The target was the GTP cyclohydrolase 1 type 2 homolog from Escherichia coli O157:H7.

Target sequence: MKNTELEQLINEKLNSAAISDYAPNGLQVEGKETVQKIVTGVTASQALLDEAVRLGADAVIVHHGYFWKGESPVIRGMKRNRLKTLLANDINLYGWHLPLDAHPELGNNAQLAALLGITVMGEIEPLVPWGELTMPVPGLELASWIEARLGRKPLWCGDTGPEVVQRVAWCTGGGQSFIDSAARFGVDAFITGEVSEQTIHSAREQGLHFYAAGHHATERGGIRALSEWLNENTDLDVTFIDIPNPA

Starting binder sequence: RFYFDFDDFDEDRDGLDDLEEAVEESGDYILFDRFYLYYNRYKGDGDYEELFDDLQDFFDDFFQ

Structure prediction before any mutation:
């Protein structure tokens, strides 16, 4: 497949053209024209690129790429090393940011709901869905379930939360600022990736469970689902690589 | 900690472009993320008043 054809295929699947973003979605660093072997991951870190080189990849596809708005355009240090690895090995880098969060089937929020067994019932805010657990459970059991399904122990604040959790809202990644919206809506728990110091006060004072389940851990779902979709719908050889990240 | 006064922006296409520029100049990725989430939801409808109201409600919650 040509590198530009792969870009078009994923842009069409994710409806990228309709989504404004603060990072370039699509082919960010051009490599060889013909793509067959693909490595995917959450973030285009040096470790992921080194693994892509070791595996003989023609392309790397990530959720977190390069060239964010507000970033210095000067190529130094870490950015230089990453770009050198791509260019010296003729490897294409692709990134899809908001399109891979928003997609109703492949998206990070949709995949988290599927992974945790949540019945999606609506959205409180853009990309903050809400729904119900299959069965009501104590907050501690939800923390254990999140750990089992994501492979990472969440930070859990349940000091003033209800005895059981049934109604949940979530936002993968850095969605902790939506906790007040979740509380006003009336969910029993809010699940996201990150936590700020004030988030814990908001959870305690508004009487809901809060879970910080990991930015990385909650955003593996989208890129992994895209990888599976490519393997099922093309002749490409796509391998998801999980580079550990405790954040 | 106050990046924007929403009264400074007309609730129309030009005011939205000015607000987007102000968000971009802030360099704050949390504001980028939230601005684009709401922008994408409403940009196709042309309902700029509703967009500005929702952004203001979010920013009020975020900065409280």
């Amino acid at each position: 497949m040509k590198n530009t054809e792969l870009e078009q295929l994923i842009n069409e699947k994710l409806n990228s053209a309709a989504i404004s973003d603060y990072a370039p979605n699509g082919l960010q660093v051009e490599g060889k024209e013909t793509v067959q072997k693909i490595v995917t991951g959450v973030t285009a870190s040096q470790a992921l690129l080194d693994e892509a080189v070791r595996l003989g990849a023609d392309a790397v596809i990530v959720h977190h790429g390069y060239f964010w708005k507000g970033e210095s355009p000067v190529i130094r240090g870490m950015k230089r090393n990453r770009l050198k690895t791509l260019l010296a090995n003729d490897i294409n880098l692709y990134g899809w940011h908001l399109p891979l969060d928003a997609h109703p089937e492949l998206g990070n929020n949709a995949q988290l709901a599927a992974l945790l067994g949540i019945t999606v019932m609506g959205e409180i805010e853009p990309l903050v869905p809400w729904g119900e657990l299959t069965m009501p459970v104590p907050g501690l059991e939800l923390a254990s379930w999140i750990e089992a399904r994501l492979g990472r122990k969440p930070l859990w604040c349940g000091d003033t939360g209800p005895e059981v959790v049934q109604r949940v809202a979530w936002c993968t990644g850095g969605g902790q600022s939506f906790i007040d919206s979740a509380a006003r809506f009336g969910v029993d728990a809010f699940i996201t990736g990150e936590v700020s110091e004030q988030t814990i006060h908001s959870a305690r004072e508004q009487g809901l469970h809060f879970y910080a389940a990991g930015h990385h851990a909650t955003e593996r779902g989208g890129i992994r689902a895209l990888s599976e979709w490519l393997n099922e719908n093309t002749d490409l050889d796509v391998t998801f690589i999980d580079i550990p990240n405790p954040a | 900690r106050f990046y924007f006064d929403f009264d400074d922006f007309d609730e129309d296409r030009d005011g939205l472009d000015d607000l987007e520029e102000a968000v971009e100049e802030s360099g704050d990725y949390i504001l980028f993320d939230r601005f684009y989430l709401y922008y994408n939801r409403y940009k196709g409808d042309g309902d700029y008043e509703e967009l500005f109201d929702d952004l203001q409600d979010f920013f009020d919650d975020f900065f409280q």

All structures and effects on binding were computed, not measured.

Trial 1 made Y38N + F62T in the starting binder, where Y38 hydrogen-bonded to target E125 and lay against P126, and F62 touched target S177. Predicted binding was slightly reduced, and the starting design remained the incumbent. The variant could not be placed reliably; two smaller, polar side chains may have covered less of the target than the rings did.

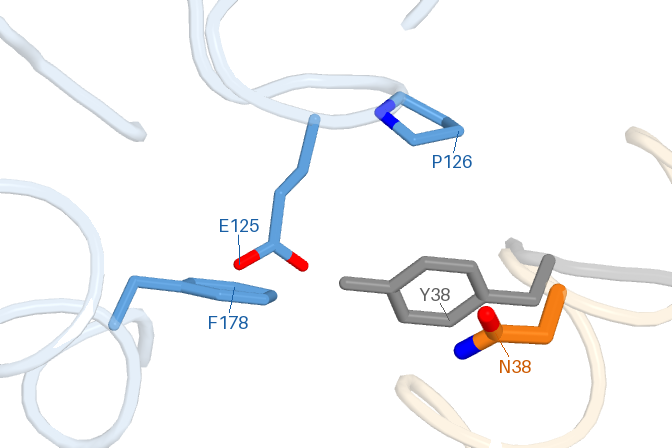
Y38N near target E125, P126 and F178, with the old side chain gray, the new one orange and target residues blue. The close-ups each come from a single predicted structure, whose polar contacts are dashed; some don't hold up in repeat predictions, and the text doesn't count them.

Trial 2 combined E24I + I30M + F32M. Binder E24 formed a salt bridge with target K69, F32 touched target Y22 and K69, and I30 had no steady partner. Predicted affinity rose, and this became the incumbent. I24 still lay against target K69, M32 kept target Y22, and M30 grazed target G174, Q176 and S177. Binder Y29 lost its hydrogen bond to the K69 backbone, and binder R41 its salt bridge to target E123. Isoleucine may have suited the hydrocarbon stem of K69, although no replacement was tested alone.

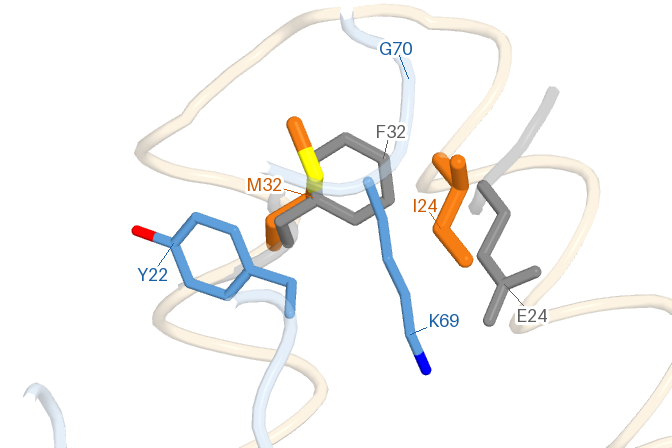
F32M and E24I with target Y22, K69 and G70.

Trial 3, M30Y, replaced the methionine that skimmed target G174, Q176 and S177. Predicted binding was essentially unchanged, so M30 stayed. The tyrosine hydrogen-bonded to both the side chain and backbone of S177, while binder F58 lost contact with that serine, possibly an even trade.

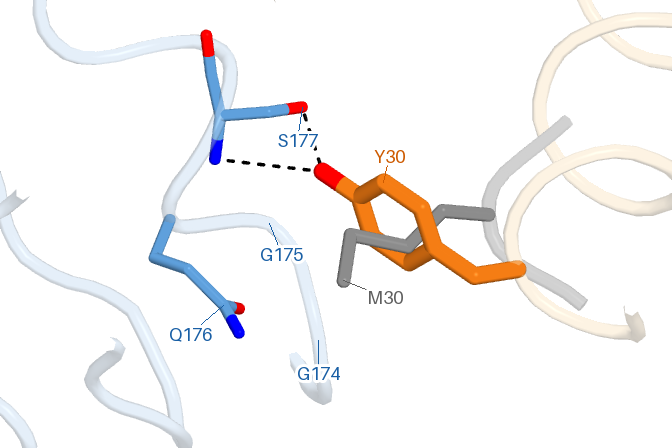
M30Y beside target G174, Q176 and S177.

Trial 4 introduced R34E + N40P + K43W into the binder's second helix. R34 rested on target F178, N40 touched target I19 and bonded to the S20 backbone, and K43 hydrogen-bonded to target S20 and the A18 backbone. Predicted affinity fell sharply, and the set was dropped. No dependable binding arrangement emerged. Proline may have distorted the helix, but the charge reversal and bulky tryptophan could also have contributed.

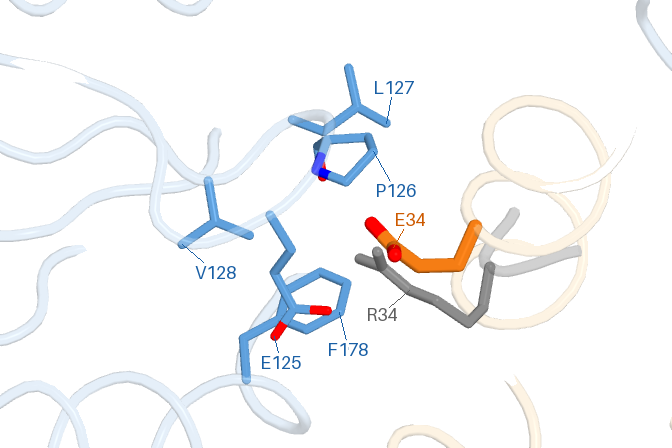
R34E with target E125, P126 and F178.

Trial 5 paired L37W + F62Q. Binder L37 contacted target L127, while F62 only brushed target S177. Predicted affinity held about level, and the incumbent stayed. W37 spread across target D101, A102, P126 and L127, and Q62 hydrogen-bonded to S177. Binder R41 and F58 lost contact with target P126 and S177, respectively, which may have offset the wider coverage.

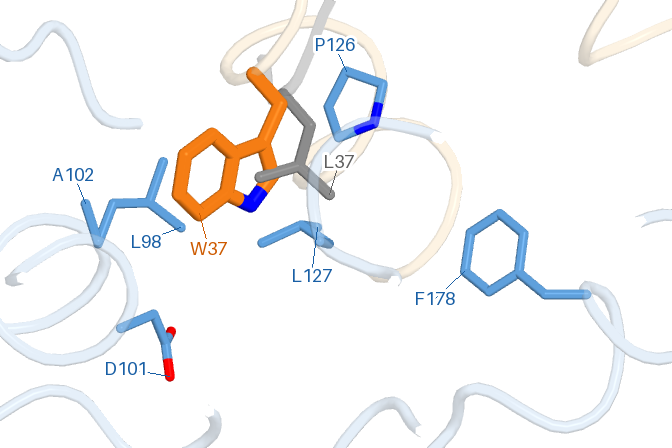
L37W among target D101, A102, P126 and L127.

Trial 6 tested M30L + M32D. Binder M30 lightly touched target G174, Q176 and S177, and M32 leaned on target Y22. Predicted binding was reduced, and neither replacement was kept. The modelled placement was uncertain, but a short, charged aspartate was plausibly a poor partner for the Y22 ring.

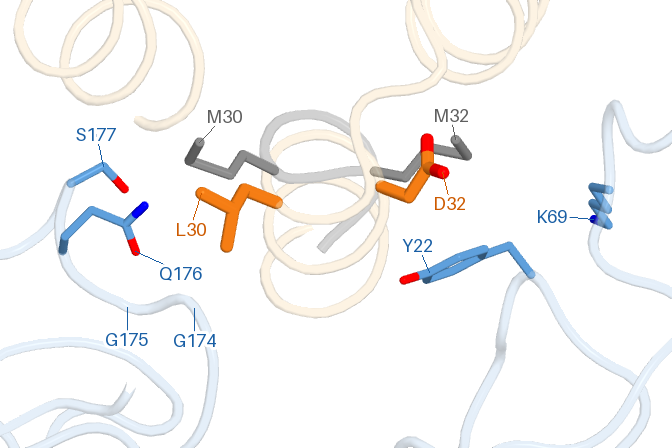
M30L and M32D with target Y22, K69, G174 and S177.

Trial 7 made M30E + Y36S + Y38H. Binder M30 skimmed the target around S177, Y36 covered target S20, D21 and Y22 and hydrogen-bonded to K69, and Y38 engaged target E125 and P126. A large fall in predicted affinity left the incumbent in place. New contacts could not be assigned. Losing one or both tyrosines was the likely cause; serine in particular has neither a ring nor tyrosine's reach.

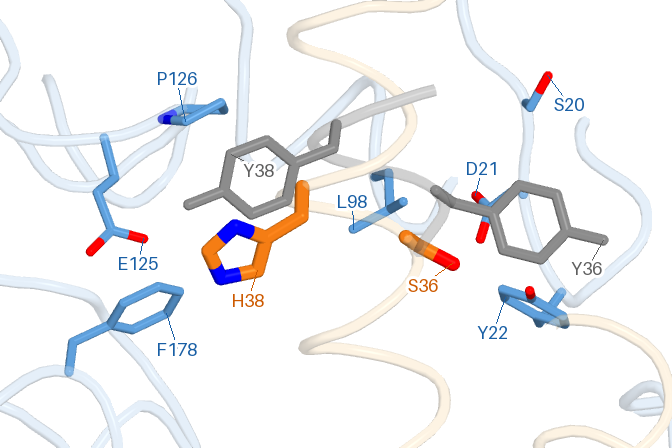
Y36S and Y38H with target S20, D21, Y22, E125 and P126.

Trial 8 brought together E11D + Y29H + D61S. Binder E11 sat in a loop without steady target contact, Y29 grazed target Y22, and D61 formed a salt bridge with target R184. Predicted binding was about the same, and the set was not adopted. D11 remained unengaged, H29 sat more fully against Y22, and S61 just reached target D180 and R184. The lost bridge was apparently dispensable, or offset by a new one from binder R34 to target E125.

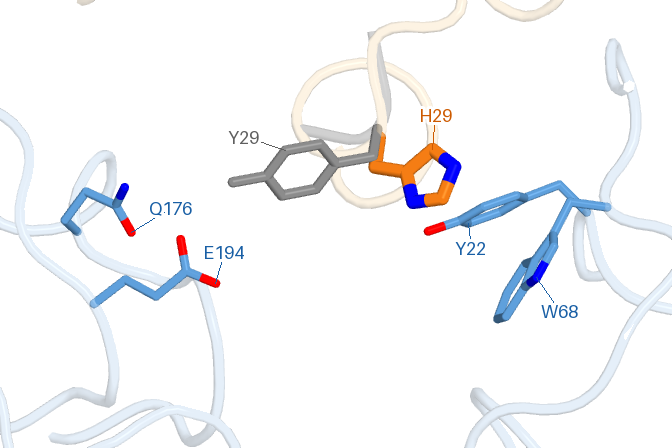
Y29H with target Y22, W68, Q176 and E194.

Trial 9, I24E + M32Q, changed the nonpolar side chains lying against target K69 and Y22. Predicted affinity fell, so both were retained. The drop came even though E24 regained its salt bridge with K69 and Q32 still touched Y22. This suggested that nonpolar contact at one or both positions was worth more than the charge pair.

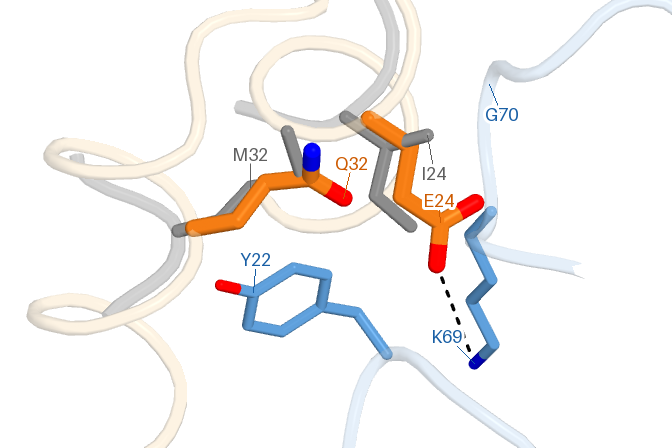
I24E and M32Q beside target Y22, K69 and G70.

Trial 10 tested I24Q + D33L + K43M. Binder I24 touched target K69, D33 lay against target Y22 and hydrogen-bonded to it, and K43 bonded to target A18 and S20. Predicted binding was reduced, and the incumbent stood. No trustworthy placement was found. Leucine and methionine side chains cannot make those hydrogen bonds, a possible cause alongside the added polarity at position 24.

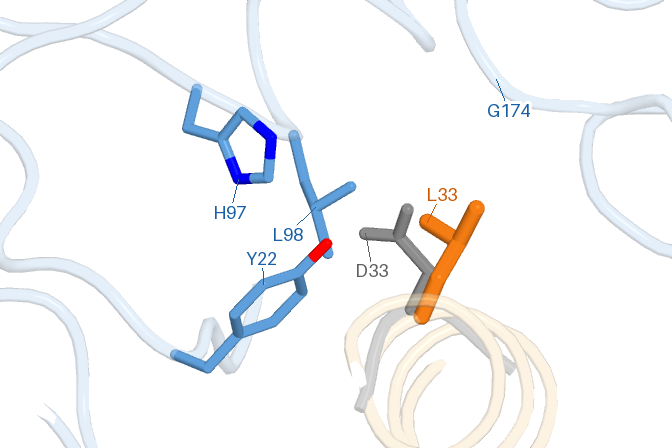
D33L with target Y22, H97, L98 and G174.

Trial 11, E20D, shortened a first-helix side chain that formed a salt bridge with target K69. There was little change in predicted affinity, and E20 stayed. D20 made no steady contact, while binder R34 gained a salt bridge with target E125. The K69 bridge therefore seemed minor or easily compensated.

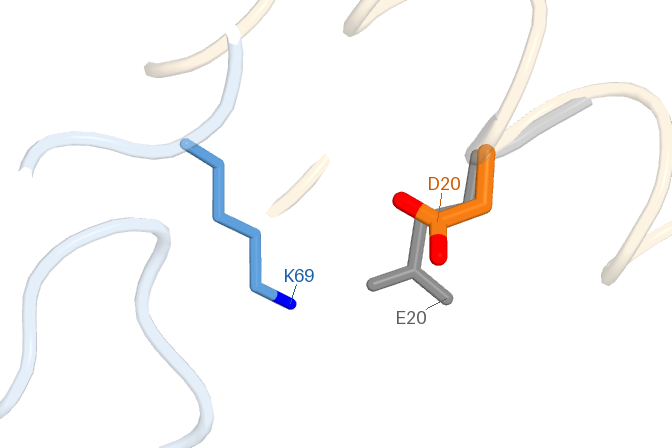
E20D and target K69.

Trial 12 combined I24Q + Y29Q + Y36H. Binder I24 met target K69, Y29 brushed target Y22, and Y36 spanned target S20 to Y22 while bonding to K69. Predicted affinity fell, and the variant was set aside. Its position on the target was unresolved, but all three replacements removed nonpolar surface near Y22 or K69, a plausible cost.

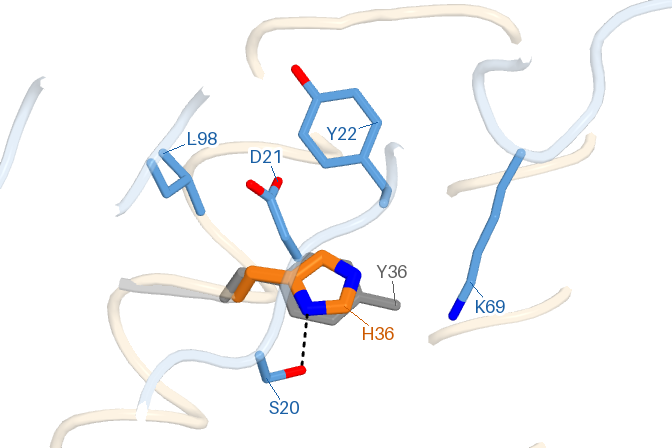
Y36H among target S20, D21, Y22 and K69.

Trial 13 made M30E + M32F + R41K. Binder M30 skimmed the target around S177, M32 touched target Y22, and R41 touched target P126. Predicted binding was effectively unchanged, and the incumbent remained. E30 hydrogen-bonded to the side chain and backbone of S177, which binder F58 no longer touched, while F32 and K41 kept the old partners. Tolerance of these changes at 30 and 32 pointed indirectly to E24I as the useful part of trial 2.

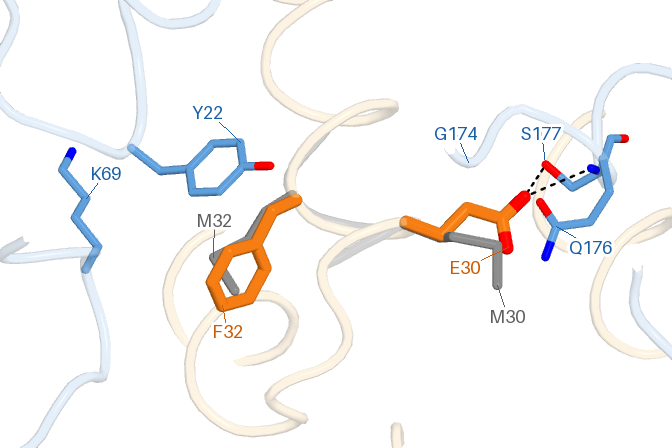
M30E and M32F with target Y22, K69 and S177.

Trial 14 paired E20Q + R34Y. Binder E20 formed a salt bridge with target K69, and R34 rested against target F178. Predicted affinity scarcely moved, and neither replacement was carried forward. Q20 had no steady partner, whereas Y34 kept F178 and hydrogen-bonded to the target's G174 backbone. Covering F178 may have mattered more at position 34 than positive charge.

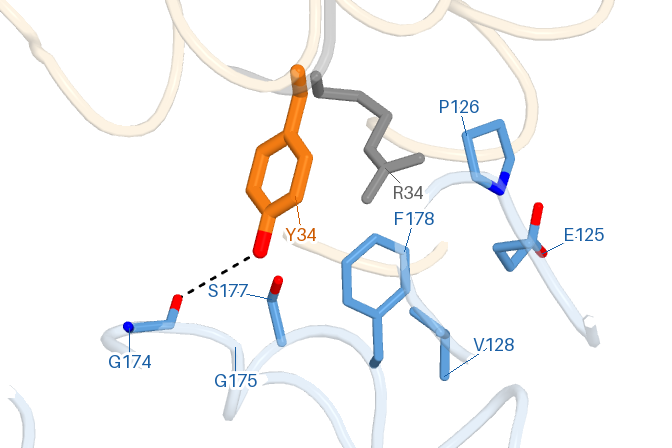
R34Y with target E125, P126, G174 and F178.

Trial 15 tested L37I + D61A, changing the binder's contact with target L127 and its salt bridge with target R184. Predicted binding was improved, making this the incumbent. I37 touched target L98 and P126 as well as L127, while A61 had no steady contact. Isoleucine's branching may have fitted this nonpolar patch better than leucine or bulky tryptophan did. Alanine could also have helped by favoring the third helix, and the two effects were not separated.

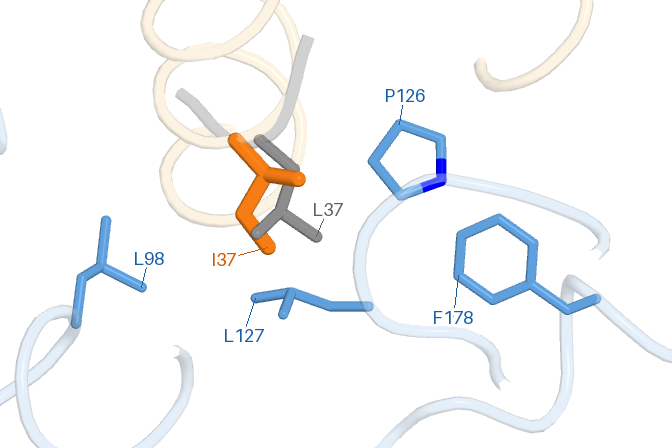
L37I among target L98, P126, L127 and F178.

Trial 16 introduced E20D + Y36Q + N40I. Binder E20 paired with target K69, Y36 covered target S20 to Y22 and bonded to K69, and N40 touched target I19 and bonded to the S20 backbone. Predicted binding was greatly reduced, and the incumbent was kept. The variant had no reliable placement. Since E20D alone had been tolerated, the likelier causes were loss of the Y36 ring, the N40 amide or both.

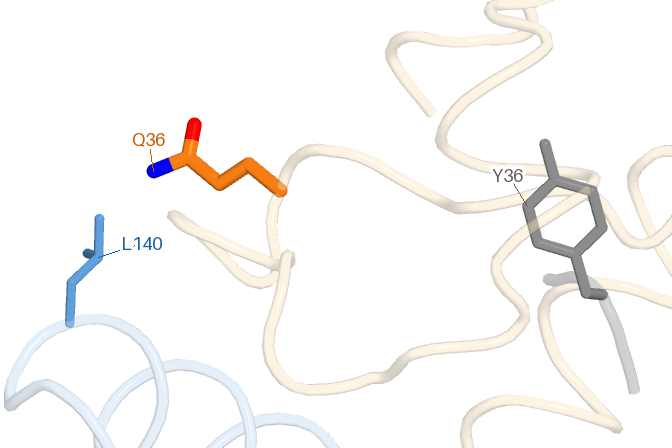
Y36Q with target L140, the old binder overlaid on the new pose.

Trial 17 made Y29H alone, in an incumbent whose Y29 now lay against target Y22 and W68. Predicted affinity rose, and the variant became the incumbent. H29 kept both aromatic partners and added a hydrogen bond from its own backbone to Y22. Binder D33 gained a hydrogen bond to target H97, and M30 settled against target G174. The smaller ring may have let the helix seat better. The same replacement had brought no net gain in trial 8, so its benefit apparently depended on the surrounding sequence.

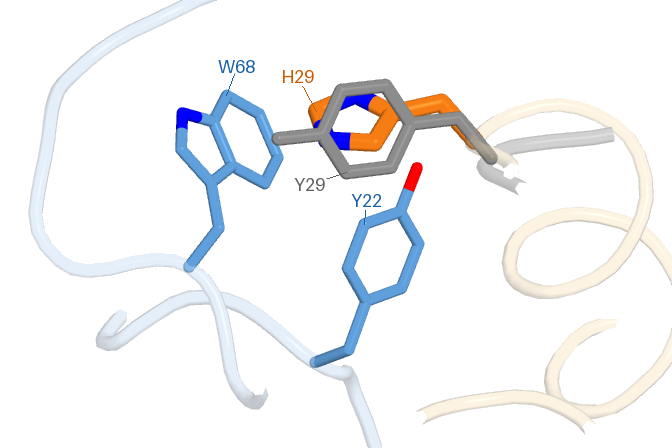
Y29H beside target Y22 and W68.

Trial 18 combined L31I + D33E + R41H. Binder L31 had no steady target contact, D33 hydrogen-bonded to target Y22 and H97, and R41 formed a salt bridge with target E123 and touched P126. Predicted binding was roughly unchanged, so the incumbent stayed. I31 remained unengaged, E33 touched Y22 without the hydrogen bonds and approached the like charge of target D101, and H41 kept only P126. The contacts did not explain why these losses cost so little.

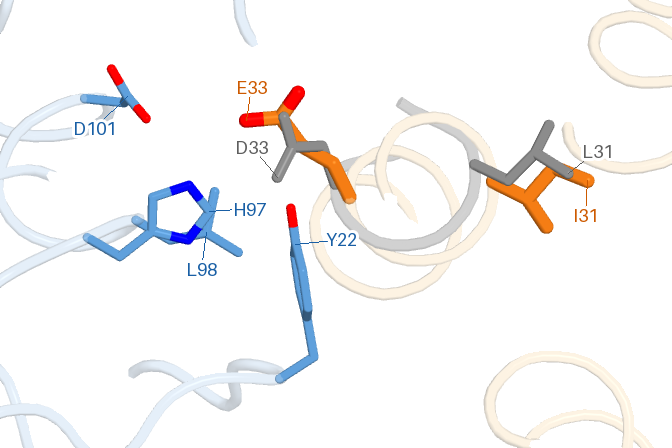
D33E and L31I with target Y22, H97, L98 and D101.

The best design overall came from trial 17 and carried E24I + Y29H + I30M + F32M + L37I + D61A. Its predicted binding was greatly improved over the start, with moderate confidence in the modelled interface.

Final binder sequence: RFYFDFDDFDEDRDGLDDLEEAVIESGDHMLMDRFYIYYNRYKGDGDYEELFDDLQDFFDAFFQ

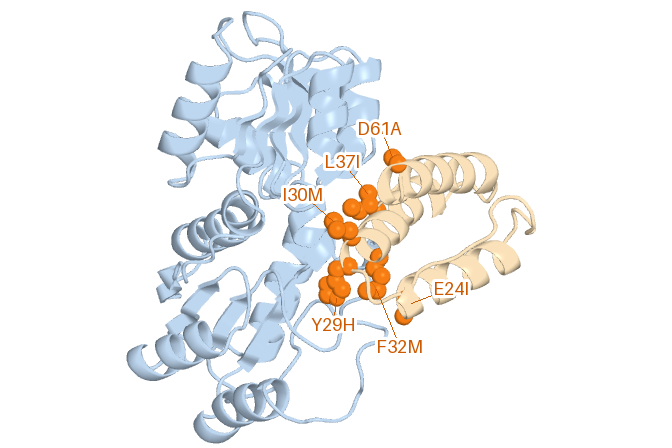
The whole final complex, with the target pale blue, the binder pale orange and side chains that differ from the start as orange spheres.

The predictions favored an interface carried by the binder's second helix. Around target Y22, W68 and K69, they favored histidine at 29, methionine or phenylalanine at 32, an acidic residue at 33 and tyrosine at 36, supported by isoleucine at 24 in the first helix. Isoleucine at 37, adopted together with alanine at 61, suited the patch formed by target L98, P126 and L127. Binder N40 and K43 supplied hydrogen bonds around target S20, binder Y38 engaged target E125 and P126, and either arginine or tyrosine at 34 covered target F178.

Binder positions 20, 30, 41 and 61 tolerated variation, and extra hydrogen bonds to target S177 brought no net gain. Predicted affinity fell in every trial that put a polar residue at binder position 24 or 32, put leucine at 33, or replaced Y36, Y38, N40 or K43. Those changes always came in combinations, so their individual costs remained uncertain, but the predictions favored avoiding them.